# A nanobody at the strands and loops of MinC

The starting design was a nanobody (VHH) modelled against the probable septum site-determining protein MinC of *Clostridioides difficile*. It sat across a patch of strands and loops, holding on mainly through CDR2 and CDR3.

Target sequence: MSLREICSQELVEFKGNKRGIIVNIKREAPFEEIQEKIINKLEAYVGFFNGAKISKINSDCLTDMEILELKEGITSRFDVEFVEDQKIEENSNFPTKYVNTLRSGENIEFEGDVVILNDMKPGSKVLSKSNTVVMGDINAGAKVVAGGNVFVMGKIEGFVHAGAEGNEFAYVVAGNLNPKILQIADNIAEAPDDEENYESESEISPEIAFVSNGRIVIESYLSKLDK

Starting design: QVQLQESGGGLVQPGGSLRLSCAASGFTLSSSTMGWVRQAPGEGREWVSAIRGSNGRKYYADSVKGRFTIARDNVKNTLYLLMDSLKSDDTAVYYCARTRSYFPKDYGEADYWGQGTQVTVSS

This is the structural model for those sequences.
Amino acid sequence: MSLREICSQELVEFKGNKRGIIVNIKREAPFEEIQEKIINKLEAYVGFFNGAKISKINSDCLTDMEILELKEGITSRFDVEFVEDQKIEENSNFPTKYVNTLRSGENIEFEGDVVILNDMKPGSKVLSKSNTVVMGDINAGAKVVAGGNVFVMGKIEGFVHAGAEGNEFAYVVAGNLNPKILQIADNIAEAPDDEENYESESEISPEIAFVSNGRIVIESYLSKLDK
Amino acid sequence: QVQLQESGGGLVQPGGSLRLSCAASGFTLSSSTMGWVRQAPGEGREWVSAIRGSNGRKYYADSVKGRFTIARDNVKNTLYLLMDSLKSDDTAVYYCARTRSYFPKDYGEADYWGQGTQVTVSS
């Protein structure tokens, strides 16, 4: 019995708008499962969601008390706040832009952090003066230029430039780091062409790229032989 | 503490085959990018092949592509280079290397090198 259907993996969806993040609960499920998925998703991005705003939680299945319990559980664990849509008078000074998916031909320029909640499709581009987070993949033909660090949950196959204003201490983290060109500050590395891709039994694991002694080096981000 | 020990070199005729081995100790092969570098007499070091620890992706220099295969046995903690269709131009000392990068221009910056094993292809 496998309950790991693709549909169950989409229980909770984060979408961005100008007022913050919208949390969508996509199907009926027990409260504990919904809470766990939300917390896990926020934990994956904890460094990028500090000070983030959540504008609402959409659900057809949760009671008002359960929604309040969710909010309390989230705010007690993470530095986020809920912004109710009545009388929203605050102007957010947190320089974070949330984007759902970048499609081909879409370009984003932003002075602060940029968070892409899904993939960057071929032909899309992000230019951020700060950090960039991509929850999906950076596909071949897509481009990220960040003044700070770049974090990618999925695969990097496109072009990534961290530390674009000369920050030699910037780094790039990816679940599957496979860029054609990787740049950190003024250091550029280009991968060789290779059509034999991998060992059939290899485990994909996160890697970090950074500058050491004037060269881009790549290390395992999580090094595990067994659990 | 980290050690790399190559073996399997020797004399072979053109068209022949060899398998080089590199026994690693002091670290786990699958946690590092590993590679093979060769040096012919009177020449600089030439990158041959690499395998990334994290995802097992394999890379080959154009001069050996289709003829050489890099492989590893994570249980024995051993890296291999399977060399087929050997040519006189393949004559060199072959070094196993652990590196922090798979980018070809950076193989001179490997953390650790083995002692090398001689491969001689005589016509």

In CDR3, Arg100 made a backbone hydrogen bond with the target strand at Ile218, while Asp106 and Glu109 formed salt bridges with target Arg215. The binder's Tyr102 and Phe103 lay against a surface around target Ala191 and Ile218. CDR2 faced more polar ground, including target Asn178, Glu199 and Glu207. All structures and binding effects described here were computed, and none is an experimental finding.

## The charged contacts and CDR1

The first mutant was Arg52Ile/Asp106Glu/Glu109Leu. Arg52 had hydrogen-bonded to target Asn178 and the Leu177 backbone and formed a salt bridge with Glu207, while both acids had paired with target Arg215. With these mutations in place, the binder was predicted to bind more loosely. No reliable pose emerged. Replacing paired charges with hydrocarbon was a plausible cost, though no single mutation could be blamed.

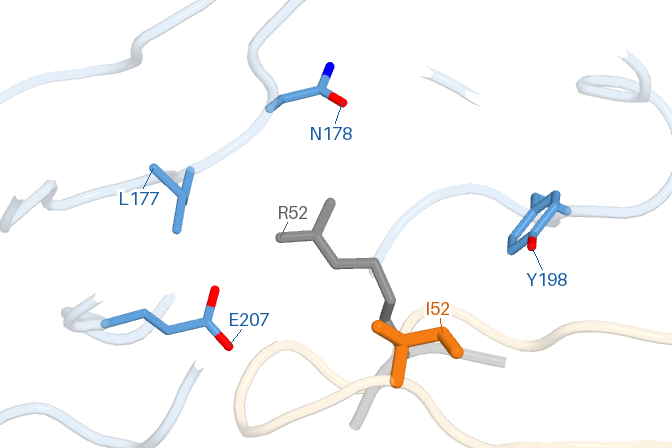
Arg52Ile beside target Leu177, Asn178, Tyr198 and Glu207, with the old side chain gray, the new one orange and the target's residues blue. Only one of the repeated predictions is pictured each time, with dashes for its possible hydrogen bonds; the text follows the consensus of the predictions, so the two can differ.

Leu29Ile/Ser31Thr/Glu109Asp shortened an acid paired with target Arg215 and altered CDR1, where Leu29 had no lasting contact and Ser31 grazed target Ser220. The predicted consequence for complex formation was a loss. The binder could not be placed with confidence, so the cause remained open.

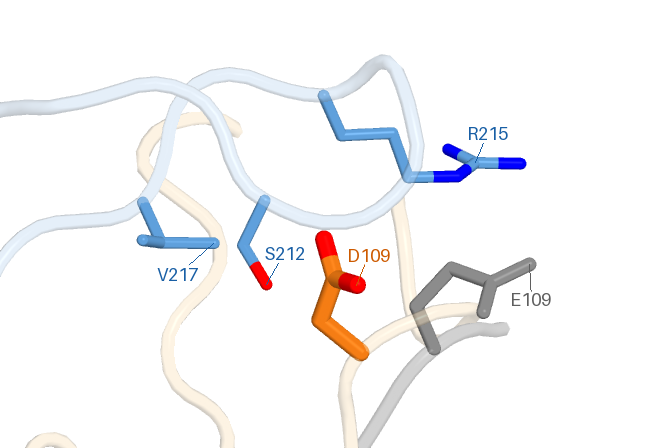
Glu109Asp with target Ser212, Arg215 and Val217.

Next, Ser31Thr alone added a methyl group to the residue near target Ser220. The computed outcome for binding was a slight improvement, and this became the best design so far. Thr31 made no persistent contact with the target, leaving the small gain unexplained.

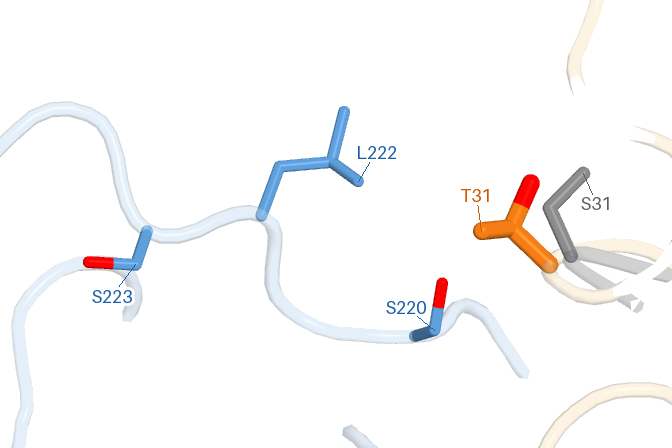
Ser31Thr with target Ser220, Leu222 and Ser223.

## CDR3 around target Arg215

Gly108Glu put an acid at a position that had no regular contact with the target. Once it was introduced, the binder was expected to hold the target more loosely than the best design so far, and it was set aside. There was no dependable pose to show why. Glycine permits unusual backbone angles, so its replacement may have disturbed this version of the loop.

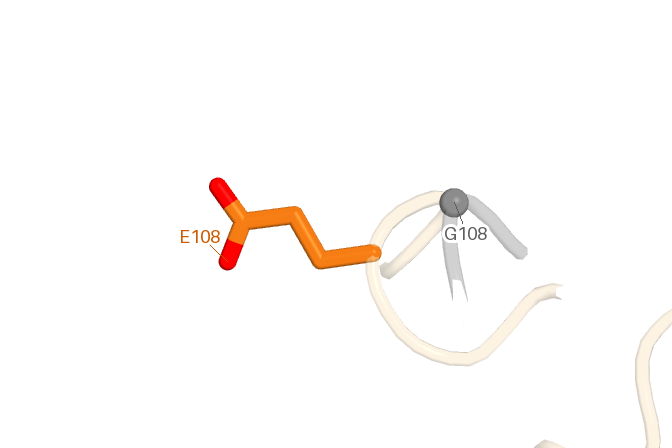
Gly108Glu, with no target residue close enough to be drawn.

Ser101Ala/Gly108Glu/Glu109Asp combined that mutation with changes to Ser101, which brushed target Ile216 and Ile218, and Glu109, a partner of target Arg215. For complex formation, the prediction was a loss. The pose was again uncertain, and the added mutations had not made up for Gly108Glu.

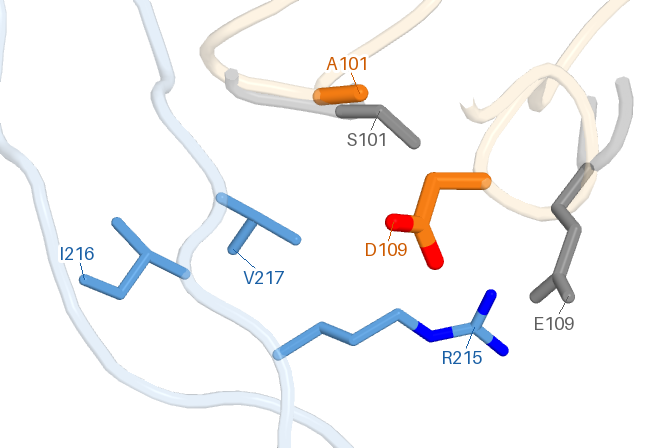
Glu109Asp and Ser101Ala with target Arg215, Ile216 and Val217.

Three adjacent residues were changed in Tyr107Glu/Gly108Glu/Glu109Asp. Of these, only Glu109 had steadily touched the target, at Arg215. The predicted outcome was a large improvement in binding, and all three mutations joined Ser31Thr in the best design so far.

Asp109 kept the salt bridge, Glu108 lightly touched target Arg215, and Glu107 had no stable partner. Elsewhere, binder Ser54 gained a backbone hydrogen bond with target Ser205, binder Arg57 met target Glu196, and binder Phe103 left target Ala189. A more acidic loop may have suited the target's arginine or adopted a better shape. Tyr107Glu was the new ingredient, but it was never tested alone, so the credit belonged to the combination.

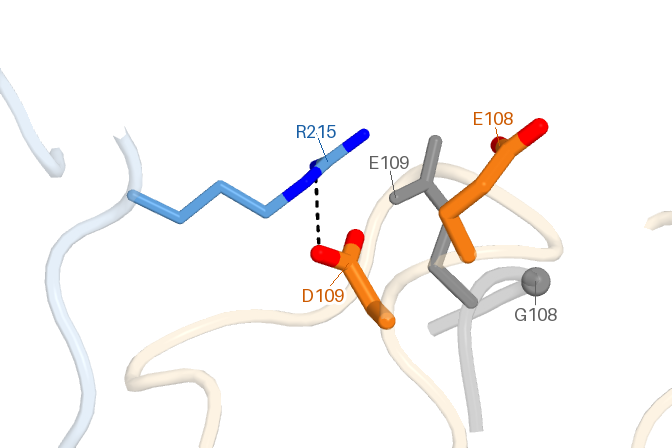
Glu109Asp and Gly108Glu with target Arg215.

## The CDR3 aromatics and a CDR1 leucine

Tyr102Leu removed a ring that lay against target Asn178, Pro179, Ala189, Glu190, Ala191 and Ile218, along with a hydrogen bond to the Pro179 backbone. With leucine there, the binder was predicted to bind far more loosely. Leu102 reached only target Pro179, Leu182 and Ile218, the pose shifted, and binder Ser54 lost its hydrogen bonds to target Ser205 and Glu207. In this background, a smaller side chain without a hydroxyl probably could not hold the same arrangement.

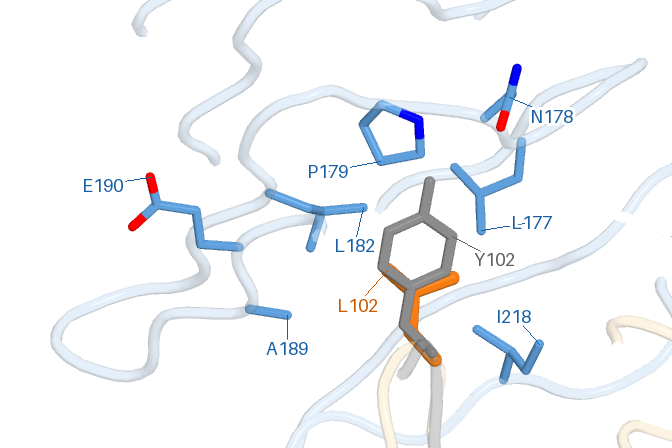
Tyr102Leu among target Asn178, Pro179, Leu182, Ala189, Glu190 and Ile218.

Leu29Ile, now on its own, moved the branch point of a side chain with no lasting target contact. It made essentially no difference to predicted complex formation and was not kept. Ile29 also stayed out of the interface.

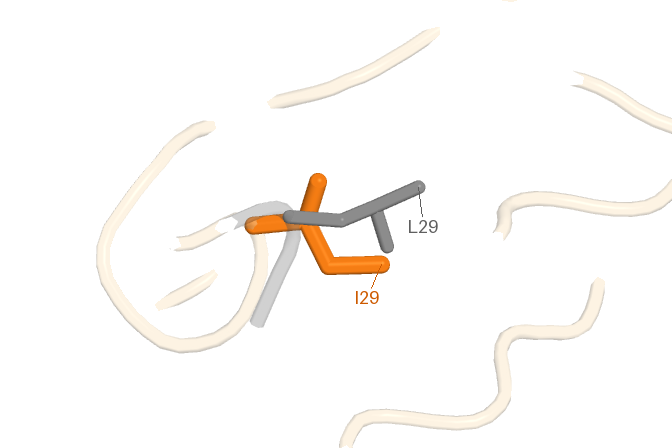
Leu29Ile, with no target residue near enough to be shown.

Phe103Arg exchanged a ring resting on target Pro192 for a positive charge. The computed outcome for binding was a steep decline. No trustworthy pose was found, but aromatic rings stack well against proline, and a flexible, strongly hydrated arginine was probably a poor substitute.

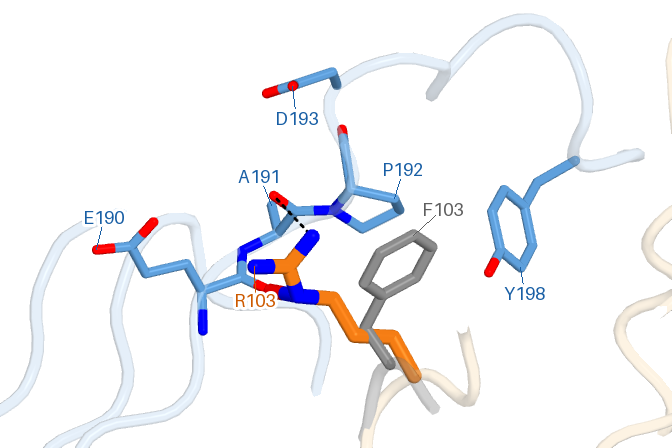
Phe103Arg with target Glu190, Ala191, Pro192, Asp193 and Tyr198.

## CDR2 and the target's polar loops

Asn55Met replaced an amide that hydrogen-bonded to target Asn176. Once methionine was in place, the modelled binder held the target much more loosely. Met55 leaned on target Asn176 and Tyr198 and made a backbone hydrogen bond with Glu199. However, the pose moved, and binder Arg52 lost its links to target Leu177 and Glu207. Accommodating a longer, nonpolar side chain seems to have displaced the surrounding polar network.

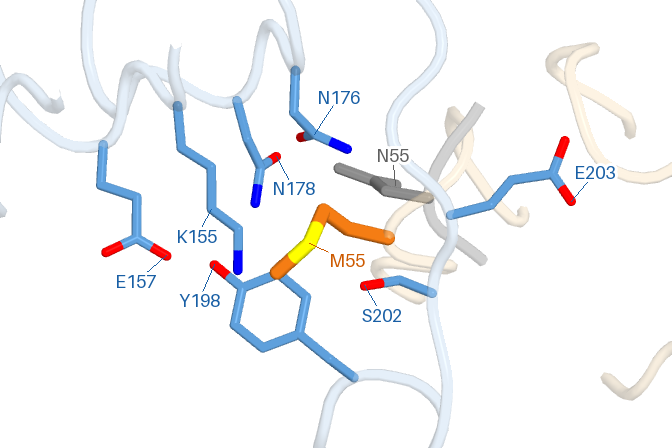
Asn55Met with target Asn176, Asn178, Tyr198, Ser202 and Glu203.

Arg52Met/Asn55Leu/Ser101Met made three polar residues hydrophobic. Arg52 had engaged target Leu177 and Glu207, Asn55 had bonded to target Asn176, and Ser101 had skimmed target Ile216. The predicted consequence for complex formation was a large loss. Without a credible pose, the loss of polar bonds from CDR2 was only a likely explanation.

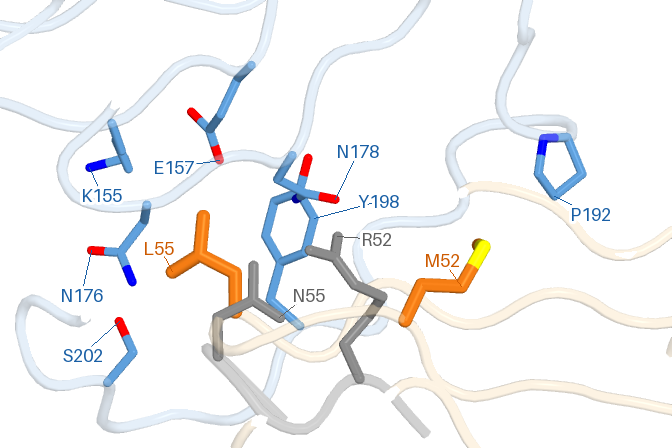
Asn55Leu and Arg52Met with target Asn176, Asn178, Pro192, Tyr198 and Ser202.

The binder was then changed by Asn55Gly/Lys58Thr/Tyr102Leu. Asn55 had bonded to target Asn176, Lys58 had lain along target Asn197 and Glu199, and Tyr102 had covered the patch around target Pro179. Predicted binding was about unchanged, and the best design so far stayed as it was.

The Gly55 backbone hydrogen-bonded to target Ser202 and Glu203. Thr58 retained a backbone bond with target Asn197 and also reached that backbone with its hydroxyl. Leu102 touched the same residues as before. Since Tyr102Leu alone had been so costly, the CDR2 mutations apparently compensated, perhaps by fitting the loop more closely to the target, though their shares could not be separated.

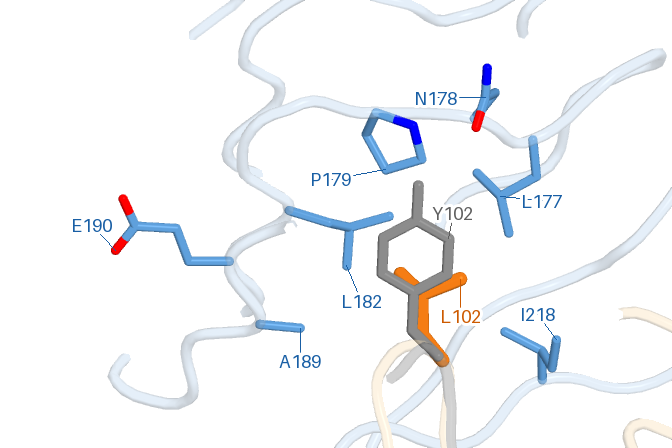
Tyr102Leu with target Leu177, Asn178, Pro179, Leu182 and Ile218.

## Along the target's Ile218 strand and nearby loops

Ser101Ala removed the hydroxyl from a residue in glancing contact with target Ile216. With this mutation, the binder was predicted to bind more tightly, and it became the best design so far. Ala101 still only grazed that isoleucine, and binder Arg52 lost its hydrogen bond to target Leu177, so the contacts did not explain the gain. The same mutation had appeared in an unfavorable triple mutant, a reminder that a group's result need not apply to each member.

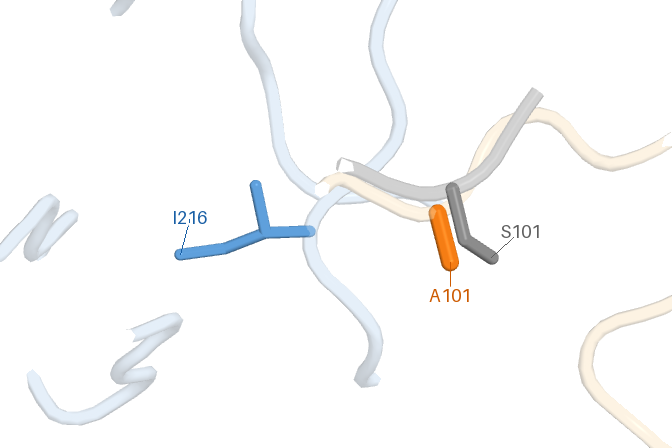
Ser101Ala beside target Ile216.

Gly56Arg/Tyr59Lys/Arg100Val altered both CDR2 and CDR3. The Gly56 backbone had bonded to target Glu199 and Ser202, and Tyr59 had rested on target Pro192. Arg100 had lain across target Val217 and formed a salt bridge with Glu219. The computed effect on complex formation was a large loss.

Arg56 gained a salt bridge to target Glu199 but gave up the glycine's backbone bonds, while Lys59 still touched target Pro192. Val100 stayed on the strand but lost target Glu219. Either set of missing interactions could have mattered.

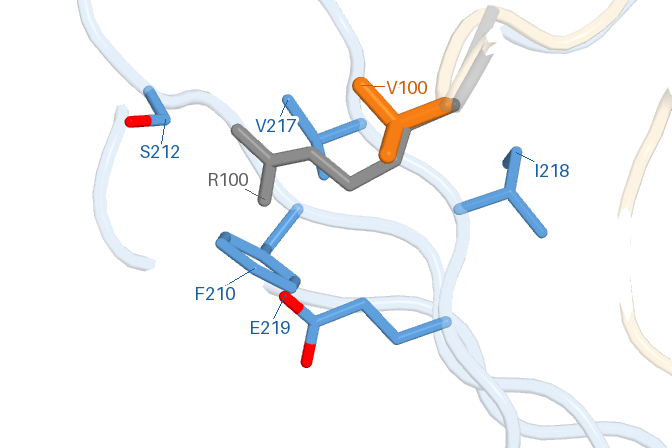
Arg100Val with target Phe210, Ser212, Val217, Ile218 and Glu219.

A single change, Arg100Ile, was then made to the partner of target Val217, Ile218 and Glu219. The predicted outcome for binding was a sharp decline. Like valine, isoleucine preserved the contact with target Val217 and the backbone bond with Ile218, but no longer engaged Glu219. This suggested that arginine's reach and charge mattered beyond the backbone pairing.

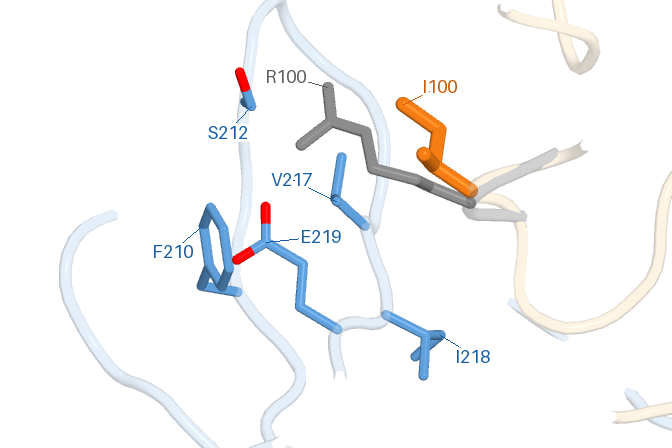
Arg100Ile with target Phe210, Ser212, Val217, Ile218 and Glu219.

Phe103Ile put a branched aliphatic side chain where the ring met target Ala191 and Pro192. Once it was introduced, the binder was expected to bind far more loosely. Ile103 touched the same residues, although binder Ser54 and Gly56 lost hydrogen bonds to target Ser205 and Ser202, respectively. The local contacts did not account for so large a drop. Together with Phe103Arg, it suggested a need for a broad, flat ring that hydrophobicity alone could not meet.

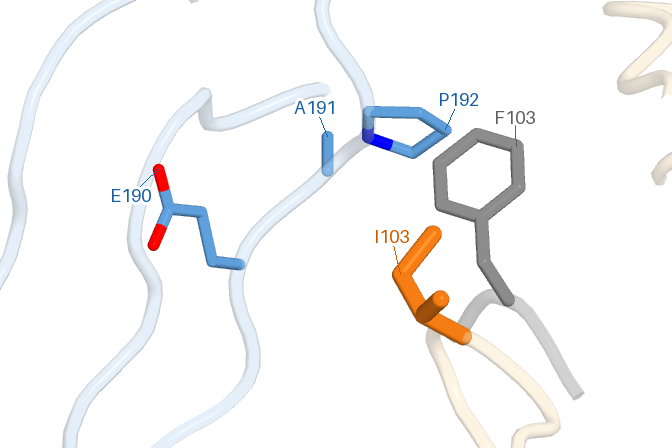
Phe103Ile with target Glu190, Ala191 and Pro192.

## The whole interface

The best design overall carried Ser31Thr/Ser101Ala/Tyr107Glu/Gly108Glu/Glu109Asp. It was predicted to bind far better than the starting design, and its interface was modelled with confidence.

Final design: QVQLQESGGGLVQPGGSLRLSCAASGFTLSTSTMGWVRQAPGEGREWVSAIRGSNGRKYYADSVKGRFTIARDNVKNTLYLLMDSLKSDDTAVYYCARTRAYFPKDEEDADYWGQGTQVTVSS

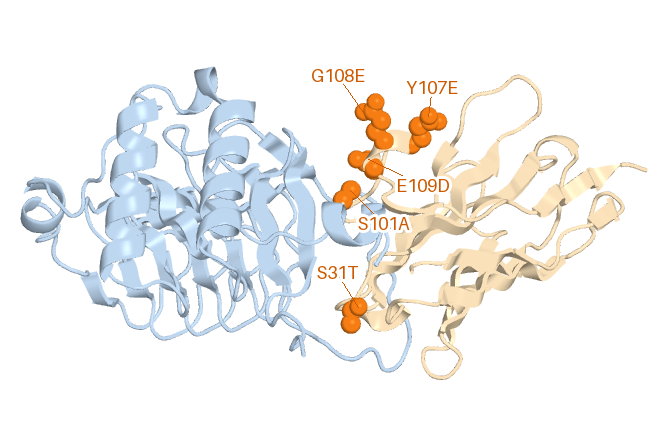
The final complex, with the target pale blue, the binder pale orange and the side chains that differ from the start shown as orange spheres.

In CDR3, the predictions favored arginine at position 100, pairing with the backbone of target Ile218 and the charge of Glu219. They favored tyrosine at 102 against the patch around target Pro179, phenylalanine at 103 against target Ala191 and Pro192, and a small alanine at 101. Acids at 107 to 109 were favored as a set, with Glu108 and Asp109 both ending up in salt bridges to target Arg215. Partial versions of that set had fared worse.

In CDR2, the predictions favored a polar network: binder Arg52 and Ser54 toward target Glu207, binder Asn55 toward target Asn176, and the backbones of binder Gly56 and Lys58 along target Glu199 and Asn197. Glycine at 55 was tolerated in one combination. The changes to avoid, by these predictions, were bulky hydrophobic residues at binder position 55 and probably 52, branched hydrocarbons at 100, loss of the ring at 103, and loss of the ring at 102 without compensation elsewhere.